Substitutions in an antibody Fv against an alphaproteobacterial BLUF domain protein

Target, a BLUF domain-containing protein from Alphaproteobacteria: MMLTQLIYTSYPAFPVRAGWLTGPLGEIVRAGRDHNARHQISGILGVEVNRFFQIIEGPHESVHETFERIRQDKRHFDVRLRHSCRIAVRTFQDWSVGFAARAFLPPSEPLQMDFETATVEHIIHRGQVLRRYGVIAEAGLDTPNA

Starting Fv: VH: EVQLQQSGPELVKPGASVKMSCKASGYTFTDYDLHWVKQKPGQGLEWIGYIHPDVGYTKYNEKFKGKATLTSDKSSSTAYMELSSLTSEDSAVYYCARFLGGNYWGQGTLVTVSA VL: DIVMTQSPATLSVTPGDRVSLSCRASQSIVFGLHWYRQKSHESPRLLIKYGFVLDSGIPSRFSGSGSGSDFTLSINSVEPEDVGVYYCQNTATDPRTFGSGTKLEIK

Predicted complex (target, then binder):
């Protein structure tokens, strides 16, 4: 089974606030968690103030079918494929959502990455940073704050 | 089974407009973009654009902006394409197609523009 | 817009031959390429998706290879039913441009 790692960037079509899961972002996260678990997709959705990026990993067909589904989702726009390659070992063991917020990140980490000049290695590192510092509790995802 | 059933052939005069349909069945119409493709007789395939039926979002190949207009009707699971200001260059077979979760094509609608 | 260049324009072969059809993208589309066959008076039929994945029901004599900007469709033993025009399609970006096609004929 060939594993593929894919990276894309996009812009949210709605206002985004870290930790606010009662609107479109919460719907995206819950649907993504369910879909990705069923299709052996691991990785991270990185959420910045006014930007999405995502790293997804899994079987080649699953990753590309998932990306095509993501491209037709109209809750974001200007979806750009940044990278896709074969990998021998997963970088991410599960799929998670990480937020770029000052309260969570080390002082040296910016709140917004320049994806137009970033290398693929830098984007992957950014994903690992957000996975380590910016992940919200999964319990909050299953129990919407009324 | 997924099916895309297109409307029948059209014989039209230059300068007129024509509107063709693509009726989807066997899947949830609003879950998938529906694409349109042009093929002139004996020639290759040209991508026209798509419509996202859930919200009506459209995207067009720049070549077809102003020529083609894509719409849909959720209640009848039907997508439409209207071609305006017809010329002989618009004589072609026009396909609708779904490219996600499988690959499905309608049977094509022949448009013939004749004085 | 990504230009998809196919070669050769026409390929005349004998049943049993191994053939290769070329498709080049004007810039990298990574694995975002599909291959279709269109028989006379029919809609296109998907053969290969995402560079090398066979679509359901496609015979194993068909295979796809390549990535980035250079792609190949191979048929390891051509059969008479393989006659038709073969198109590649960019699926990585919009517009989802097609190549000009390669016509496969039996001698």
């Amino acid at each position: 089974m060939m594993l593929t790692q894919l990276i894309y960037t996009s812009y949210p079509a709605f206002p985004v606030r870290a930790g606010w899961l009662t609107g479109p972002l919460g719907e995206i996260v819950r649907a993504g968690r369910d879909h990705n678990a069923r299709h052996q997709i691991s990785g991270i959705l990185g959420v910045e103030v006014n930007r999405f990026f995502q790293i997804i990993e899994g079987p080649h067909e699953s990753v590309h079918e998932t990306f095509e589904r993501i491209r037709q989702d109209k809750r974001h726009f200007d979806v750009r494929l940044r990278h896709s390659c074969r990998i021998a070992v997963r970088t991410f063991q599960d799929w998670s959502v990480g937020f770029a917020a000052r309260a969570f990140l080390p002082p040296s980490e910016p709140l917004q990455m320049d994806f137009e000049t970033a290398t693929v290695e830098h984007i992957i590192h950014r994903g690992q940073v957000l996975r380590r510092y910016g992940v919200i509790a999964e319990a909050g995802l299953d129990t919407p704050n009324a | 089974e997924v099916q895309l059933q297109q409307s029948g052939p059209e014989l039209v005069k230059p300068g007129a407009s024509v509107k063709m349909s693509c009726k989807a069945s066997g899947y949830t119409f609003t879950d998938y973009d529906l694409h349109w493709v042009k093929q002139k007789p004996g020639q290759g395939l040209e991508w026209i654009g798509y419509i996202h039926p859930d919200v009506g979002y459209t995207k067009y190949n720049e070549k077809f902006k102003g020529k083609a207009t894509l719409t849909s009707d959720k209640s009848s699971s039907t997508a439409y394409m209207e071609l305006s200001s017809l010329t002989s260059e618009d004589s072609a077979v026009y396909y609708c197609a779904r490219f996600l979760g499988g690959n499905y094509w309608g049977q094509g609608t022949l448009v013939t523009v004749s004085a | 817009d990504i230009v998809m260049t196919q070669s050769p324009a026409t390929l005349s072969v004998t049943p049993g031959d191994r053939v290769s059809l070329s498709c080049r993208a004007s810039q990298s589309i990574v694995f975002g390429l599909h291959w279709y066959r269109q028989k006379s008076h029919e809609s296109p039929r998907l053969l290969i998706k995402y560079g090398f994945v066979l679509d359901s029901g496609i015979p194993s004599r068909f295979s796809g290879s390549g990535s980035g900007s250079d792609f190949t469709l191979s048929i390891n033993s051509v059969e008479p039913e393989d006659v038709g025009v073969y198109y590649c399609q960019n699926t990585a970006t919009d517009p989802r441009t097609f190549g000009s096609g390669t016509k496969l004929e039996i001698k």

The site comprised a mostly helical stretch of the target from His60 to Gln72, a strand from Leu81 to Arg86, and the loop residues Met2 and Lys74. Antibody residues are marked HC (heavy chain) or LC (light chain) and numbered sequentially along each chain; unmarked residues are the target's. All structures and binding outcomes here were computed, and none was measured. Each candidate was built from, and compared with, the parent, meaning the best design up to that point.

The first candidate, LC K49D/T93Y/R96D, was predicted to be harmful, and the parent stayed. LC Lys49 had formed a salt bridge with Glu61 and LC Arg96 another with Glu68, while LC Thr93 only grazed Arg71. The candidate had no reliable pose. Turning both bridges into acid facing acid was a likely cause, though the substitutions were not tested separately.

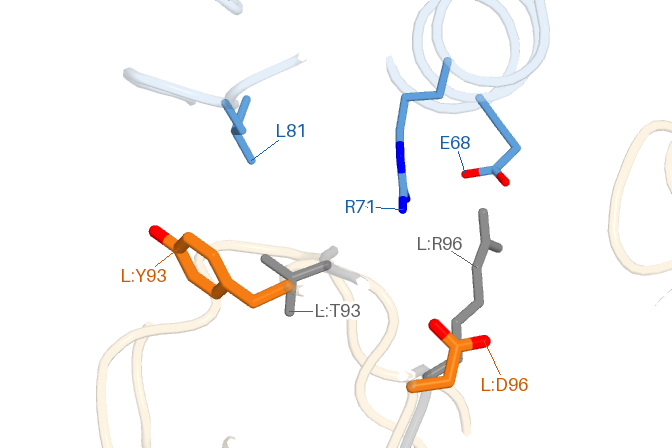
LC T93Y and R96D laid onto the parent's pose near Glu68, Arg71 and Leu81, with old side chains gray, new ones orange and target residues blue. Each close-up shows one of several predicted models, with close polar atoms joined by dashes; the text follows the consensus of the predictions, so the two can differ.

LC P95V, in CDR-L3, was predicted to be very helpful and became the parent. Neither proline nor valine made steady contact with the target. Elsewhere, LC Phe31 gained packing on His64 and Ser84, HC Gly101 gained a backbone hydrogen bond to Glu65, and LC Asp94 lost its salt bridge with Arg71. Releasing proline's backbone constraint may have let the Fv settle differently, but the contacts gave no direct explanation.

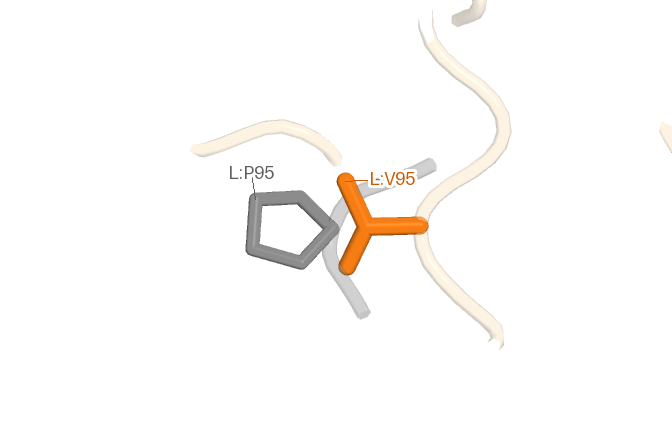
LC P95V, with no target residue close enough to be drawn.

The prediction for LC G32M, in CDR-L1, was strongly helpful, and it was carried forward. Glycine had made no steady contact, whereas methionine packed against His64, Phe67, Glu68 and Leu81. Its flexible, nonpolar side chain seemed to fill space between the helix and the strand. LC Thr91 also gained a hydrogen bond to Glu68, and LC Lys49 packed on Glu61.

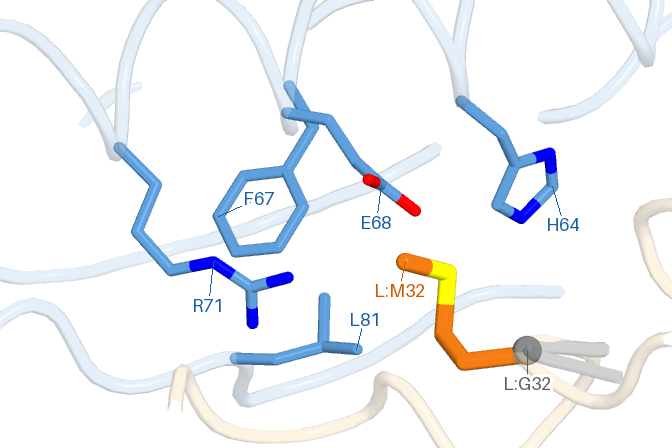
LC G32M beside His64, Phe67, Glu68, Arg71 and Leu81.

HC Y57D, in CDR-H2, was predicted to be harmful and was dropped. The tyrosine had lain against Lys74, but the aspartate hardly reached it, and HC Tyr50 lost its hydrogen bond to the same lysine. An opposite charge evidently did not make up for a ring that could rest on lysine's long hydrocarbon stem.

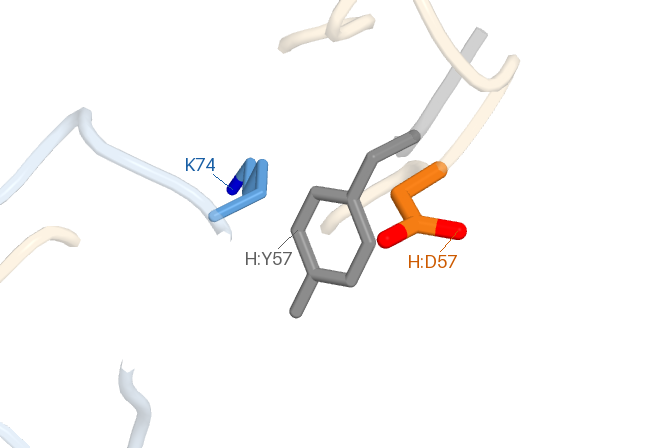
HC Y57D beside Lys74.

With LC Y50K, in CDR-L2, the predicted effect was very harmful, so the parent stood. The tyrosine had packed across Glu61, His64, Glu65 and Glu68, with a backbone hydrogen bond to His60. Lysine might seem suited to so many glutamates, yet no dependable pose emerged. The broad aromatic surface probably mattered more than charge here.

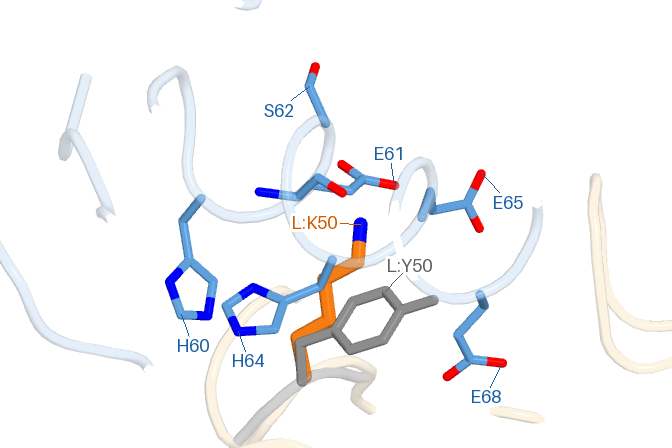
LC Y50K laid onto the parent's pose near His60, Glu61, His64, Glu65 and Glu68.

LC V30G/M32G/D55N was predicted to be harmless, with no gain to justify keeping it. Most of LC Val30's contact with Leu81 and Ser84 went, as did the methionine's packing and the LC Thr91 hydrogen bond to Glu68. LC position 55 made no steady contact in either form. LC Phe31 picked up Cys85 and Arg86, which may have compensated. Given the methionine's earlier benefit, this suggested that its value depended on its neighbors.

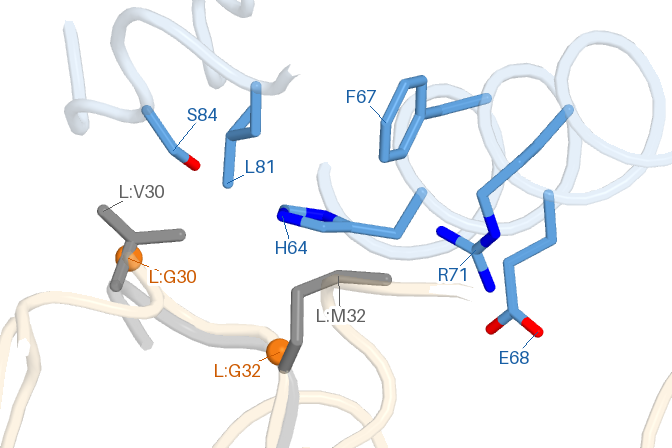
LC M32G and V30G near His64, Phe67, Glu68, Arg71, Leu81 and Ser84.

The framework substitution LC K49H was predicted to be very harmful and was rejected. Histidine still packed on Glu61, but offered a hydrogen bond in place of the salt bridge, and new packing of HC Leu100 on Glu65 did not rescue it. Since histidine is shorter and mostly neutral, the result pointed to a need for lysine's charge and reach.

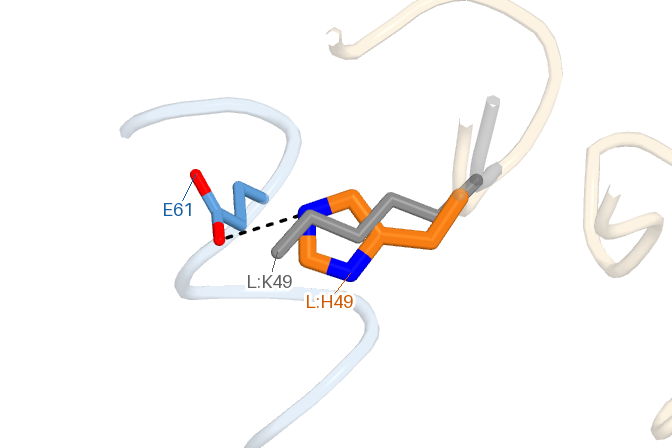
LC K49H beside Glu61.

LC D94E, in CDR-L3, came out as harmless in the prediction, leaving the parent unchanged. Aspartate had only brushed Arg71, while the longer glutamate packed on it and reached Lys74 for a salt bridge. LC Thr93 lost its backbone hydrogen bond to Arg71, so the gain and loss may have cancelled.

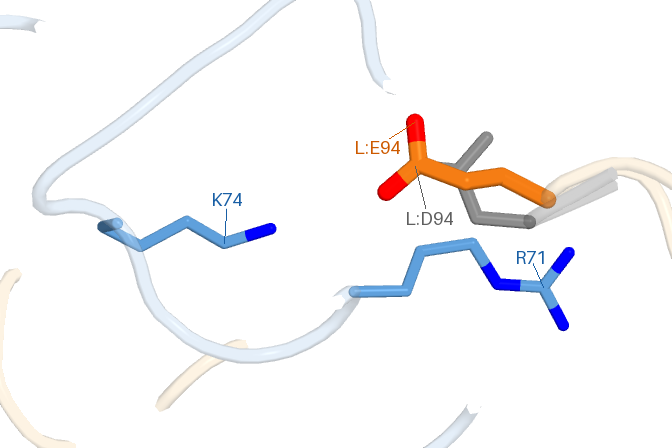
LC D94E beside Arg71 and Lys74.

HC Y32R, in CDR-H1, was predicted to be harmful and was not kept. The tyrosine had made only marginal contact with Gln72, and arginine brought a positive charge close to Arg69. Repulsion plausibly outweighed the hydrogen bond that LC Tyr50 gained to Glu65.

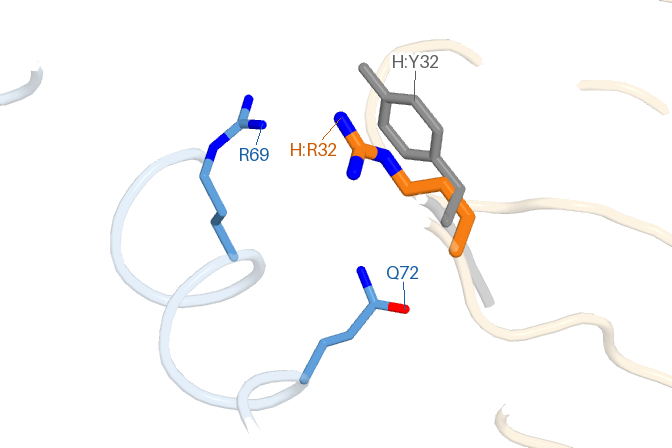
HC Y32R near Arg69 and Gln72.

Combining HC Y57E with LC K49Y/F52M was predicted to be very harmful, and the parent remained. In the parent, HC Tyr57 packed on Lys74, LC Lys49 paired with Glu61, and LC Phe52 covered Met2 and His60. The candidate could not be placed reliably. Blame could not be divided, although replacing either of the first two residues had already proved costly.

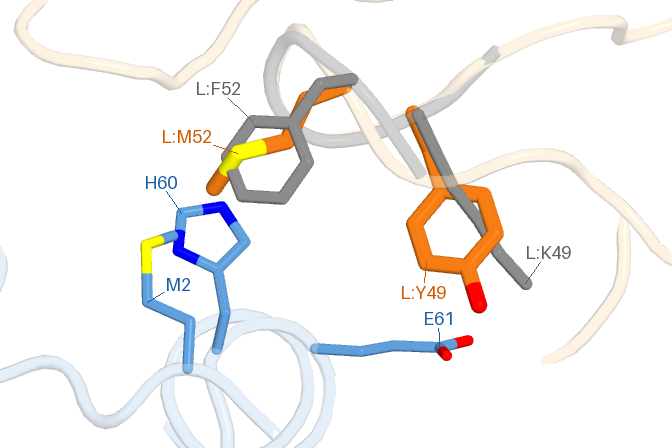
LC K49Y and F52M laid onto the parent's pose near Met2, His60 and Glu61.

For LC F52D, in CDR-L2, the prediction was harmless, and the parent was retained. Packing on Met2 and His60 gave way to a salt bridge with Arg86, while LC Phe31 gained contact with Cys85 and Arg86. This position apparently could use either the nonpolar surface or the nearby positive charge.

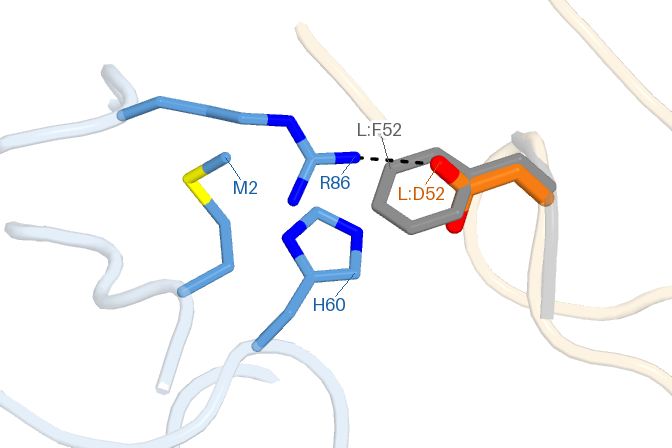
LC F52D near Met2, His60 and Arg86.

LC F31R, in CDR-L1, was predicted to be very harmful and was discarded. Phenylalanine had spanned helix and strand by packing on His60, His64 and Ser84, and with arginine there was no trustworthy pose. A flexible, charged side chain was probably a poor replacement for the ring, particularly near Arg86.

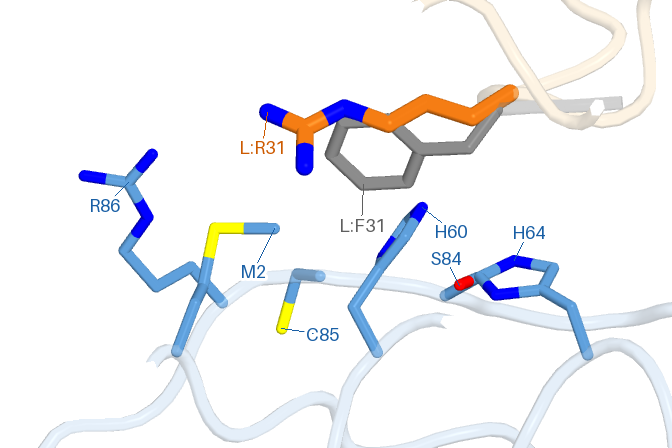
LC F31R laid onto the parent's pose near Met2, His60, His64, Ser84, Cys85 and Arg86.

HC G101Y, in CDR-H3, was predicted to be harmless but was not adopted. Where glycine had scarcely met Glu65, tyrosine packed on Glu65 and Arg69 and hydrogen-bonded to the target's His35. LC Thr91 lost its hydrogen bond to Glu68. There was room for a ring, but filling it brought no net predicted gain.

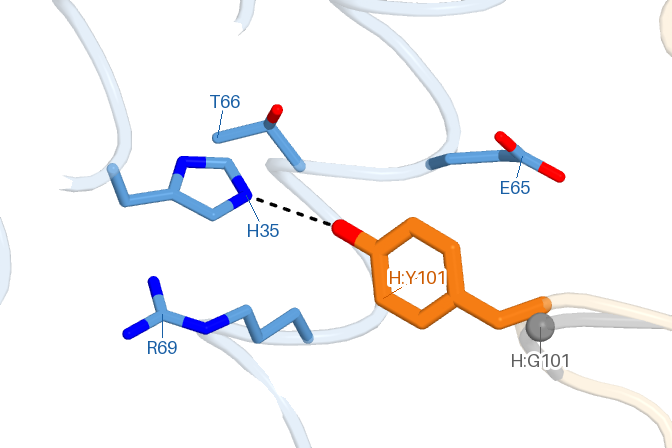
HC G101Y near the target's His35, Glu65, Thr66 and Arg69.

HC V55P/G101A together with LC V53D was predicted to be very harmful, so the parent stayed. Both HC positions touched the target only lightly before and after. LC Val53 had packed on Glu61, and aspartate put a like charge beside it. HC Tyr50 and HC Tyr57 also lost hold of Lys74, and LC Tyr50 of Glu68. Charge repulsion and a proline-distorted CDR-H2 were both plausible causes, and neither was isolated.

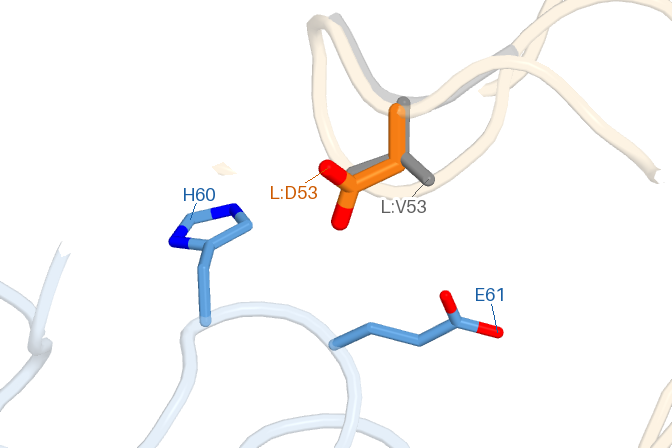
LC V53D near His60 and Glu61.

LC Y50F was predicted to be harmless, and the parent kept its tyrosine. Phenylalanine preserved the backbone hydrogen bond to His60 and the packing on His64, Glu65 and Glu68, though not on Glu61. Alongside the lysine result, this suggested that the ring mattered and the hydroxyl was dispensable.

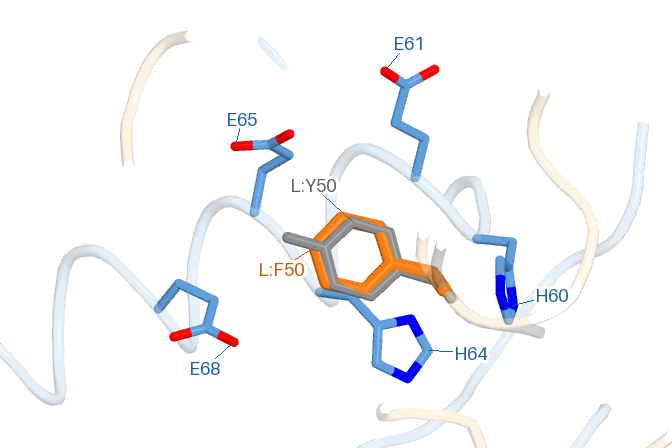
LC Y50F beside His60, Glu61, His64, Glu65 and Glu68.

The charge reversal HC D33K, in CDR-H1, was predicted to be harmful and was dropped. Lysine still packed on Gln72, but the backbone hydrogen bond to it disappeared. HC Tyr50, HC His52 and HC Tyr57 all lost contact with Lys74, which the added positive charge may have pushed away. Gains by LC Phe31 and LC Tyr50 did not compensate.

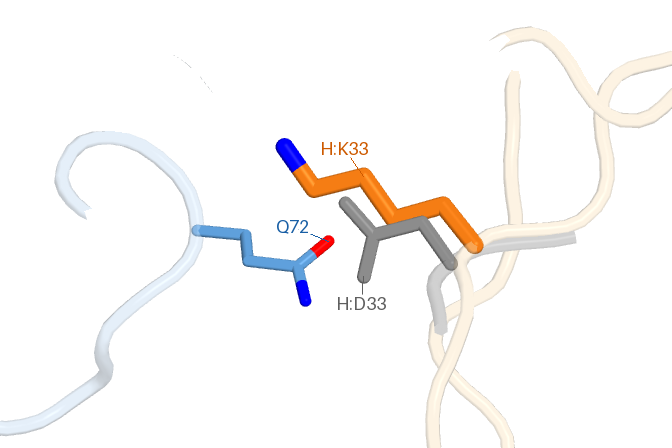
HC D33K beside Gln72.

LC V30F/G51A/D94E was predicted to be helpful and became the parent. Phenylalanine extended valine's packing on Leu81 and Ser84 to Arg82 and His83, and LC Phe31 added Cys85. LC position 51 had no steady contact either way. The glutamate again packed on Arg71 and bridged to Lys74, while the LC Thr93 bond to Arg71 and LC Tyr50 packing on Glu61 were lost. Because LC D94E alone had changed little, wider coverage of the strand was an attractive explanation, but the alanine or the combination could have contributed.

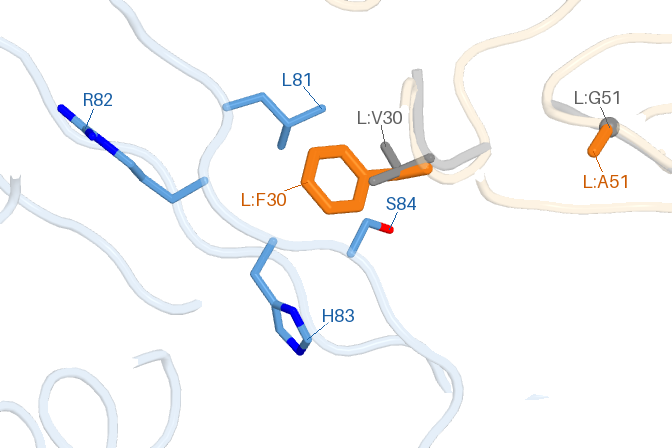
LC V30F and G51A, shown with Leu81, Arg82, His83 and Ser84.

That candidate was the best overall. It carried LC V30F/G32M/G51A/D94E/P95V with an unchanged HC, had a confidently modelled interface, and was predicted to bind far better than the starting Fv.

Final Fv: VH: EVQLQQSGPELVKPGASVKMSCKASGYTFTDYDLHWVKQKPGQGLEWIGYIHPDVGYTKYNEKFKGKATLTSDKSSSTAYMELSSLTSEDSAVYYCARFLGGNYWGQGTLVTVSA VL: DIVMTQSPATLSVTPGDRVSLSCRASQSIFFMLHWYRQKSHESPRLLIKYAFVLDSGIPSRFSGSGSGSDFTLSINSVEPEDVGVYYCQNTATEVRTFGSGTKLEIK

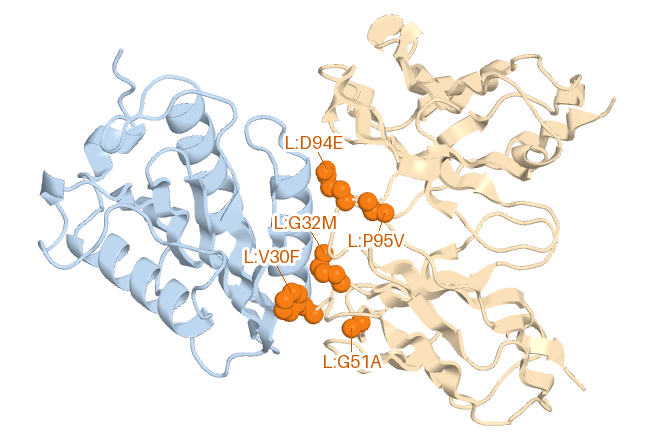
The final complex, with the target pale blue, the Fv pale orange and side chains that differ from the start as orange spheres.

Overall, the predictions favored aromatic and nonpolar packing across the target's helix and adjoining strand: a ring at LC 31 against His60, His64 and Ser84, tyrosine or phenylalanine at LC 50 along the helix, and, depending on its neighbors, methionine at LC 32 against Phe67 and Leu81. Phenylalanine at LC 30 belonged to a favorable combination, and valine was preferred to proline at LC 95 despite lacking steady contact. Glu61 favored lysine at LC 49, while Gln72 and Lys74 favored keeping HC Asp33 and HC Tyr57. LC Arg96 paired with Glu68 but was never tested alone. LC 52, LC 94 and HC 101 tolerated alternatives. The changes to avoid, on these predictions, were charged replacements for the rings at LC 31, LC 50 and HC 57, positive charges near Arg69 or Lys74, and probably acids facing Glu61 or Glu68.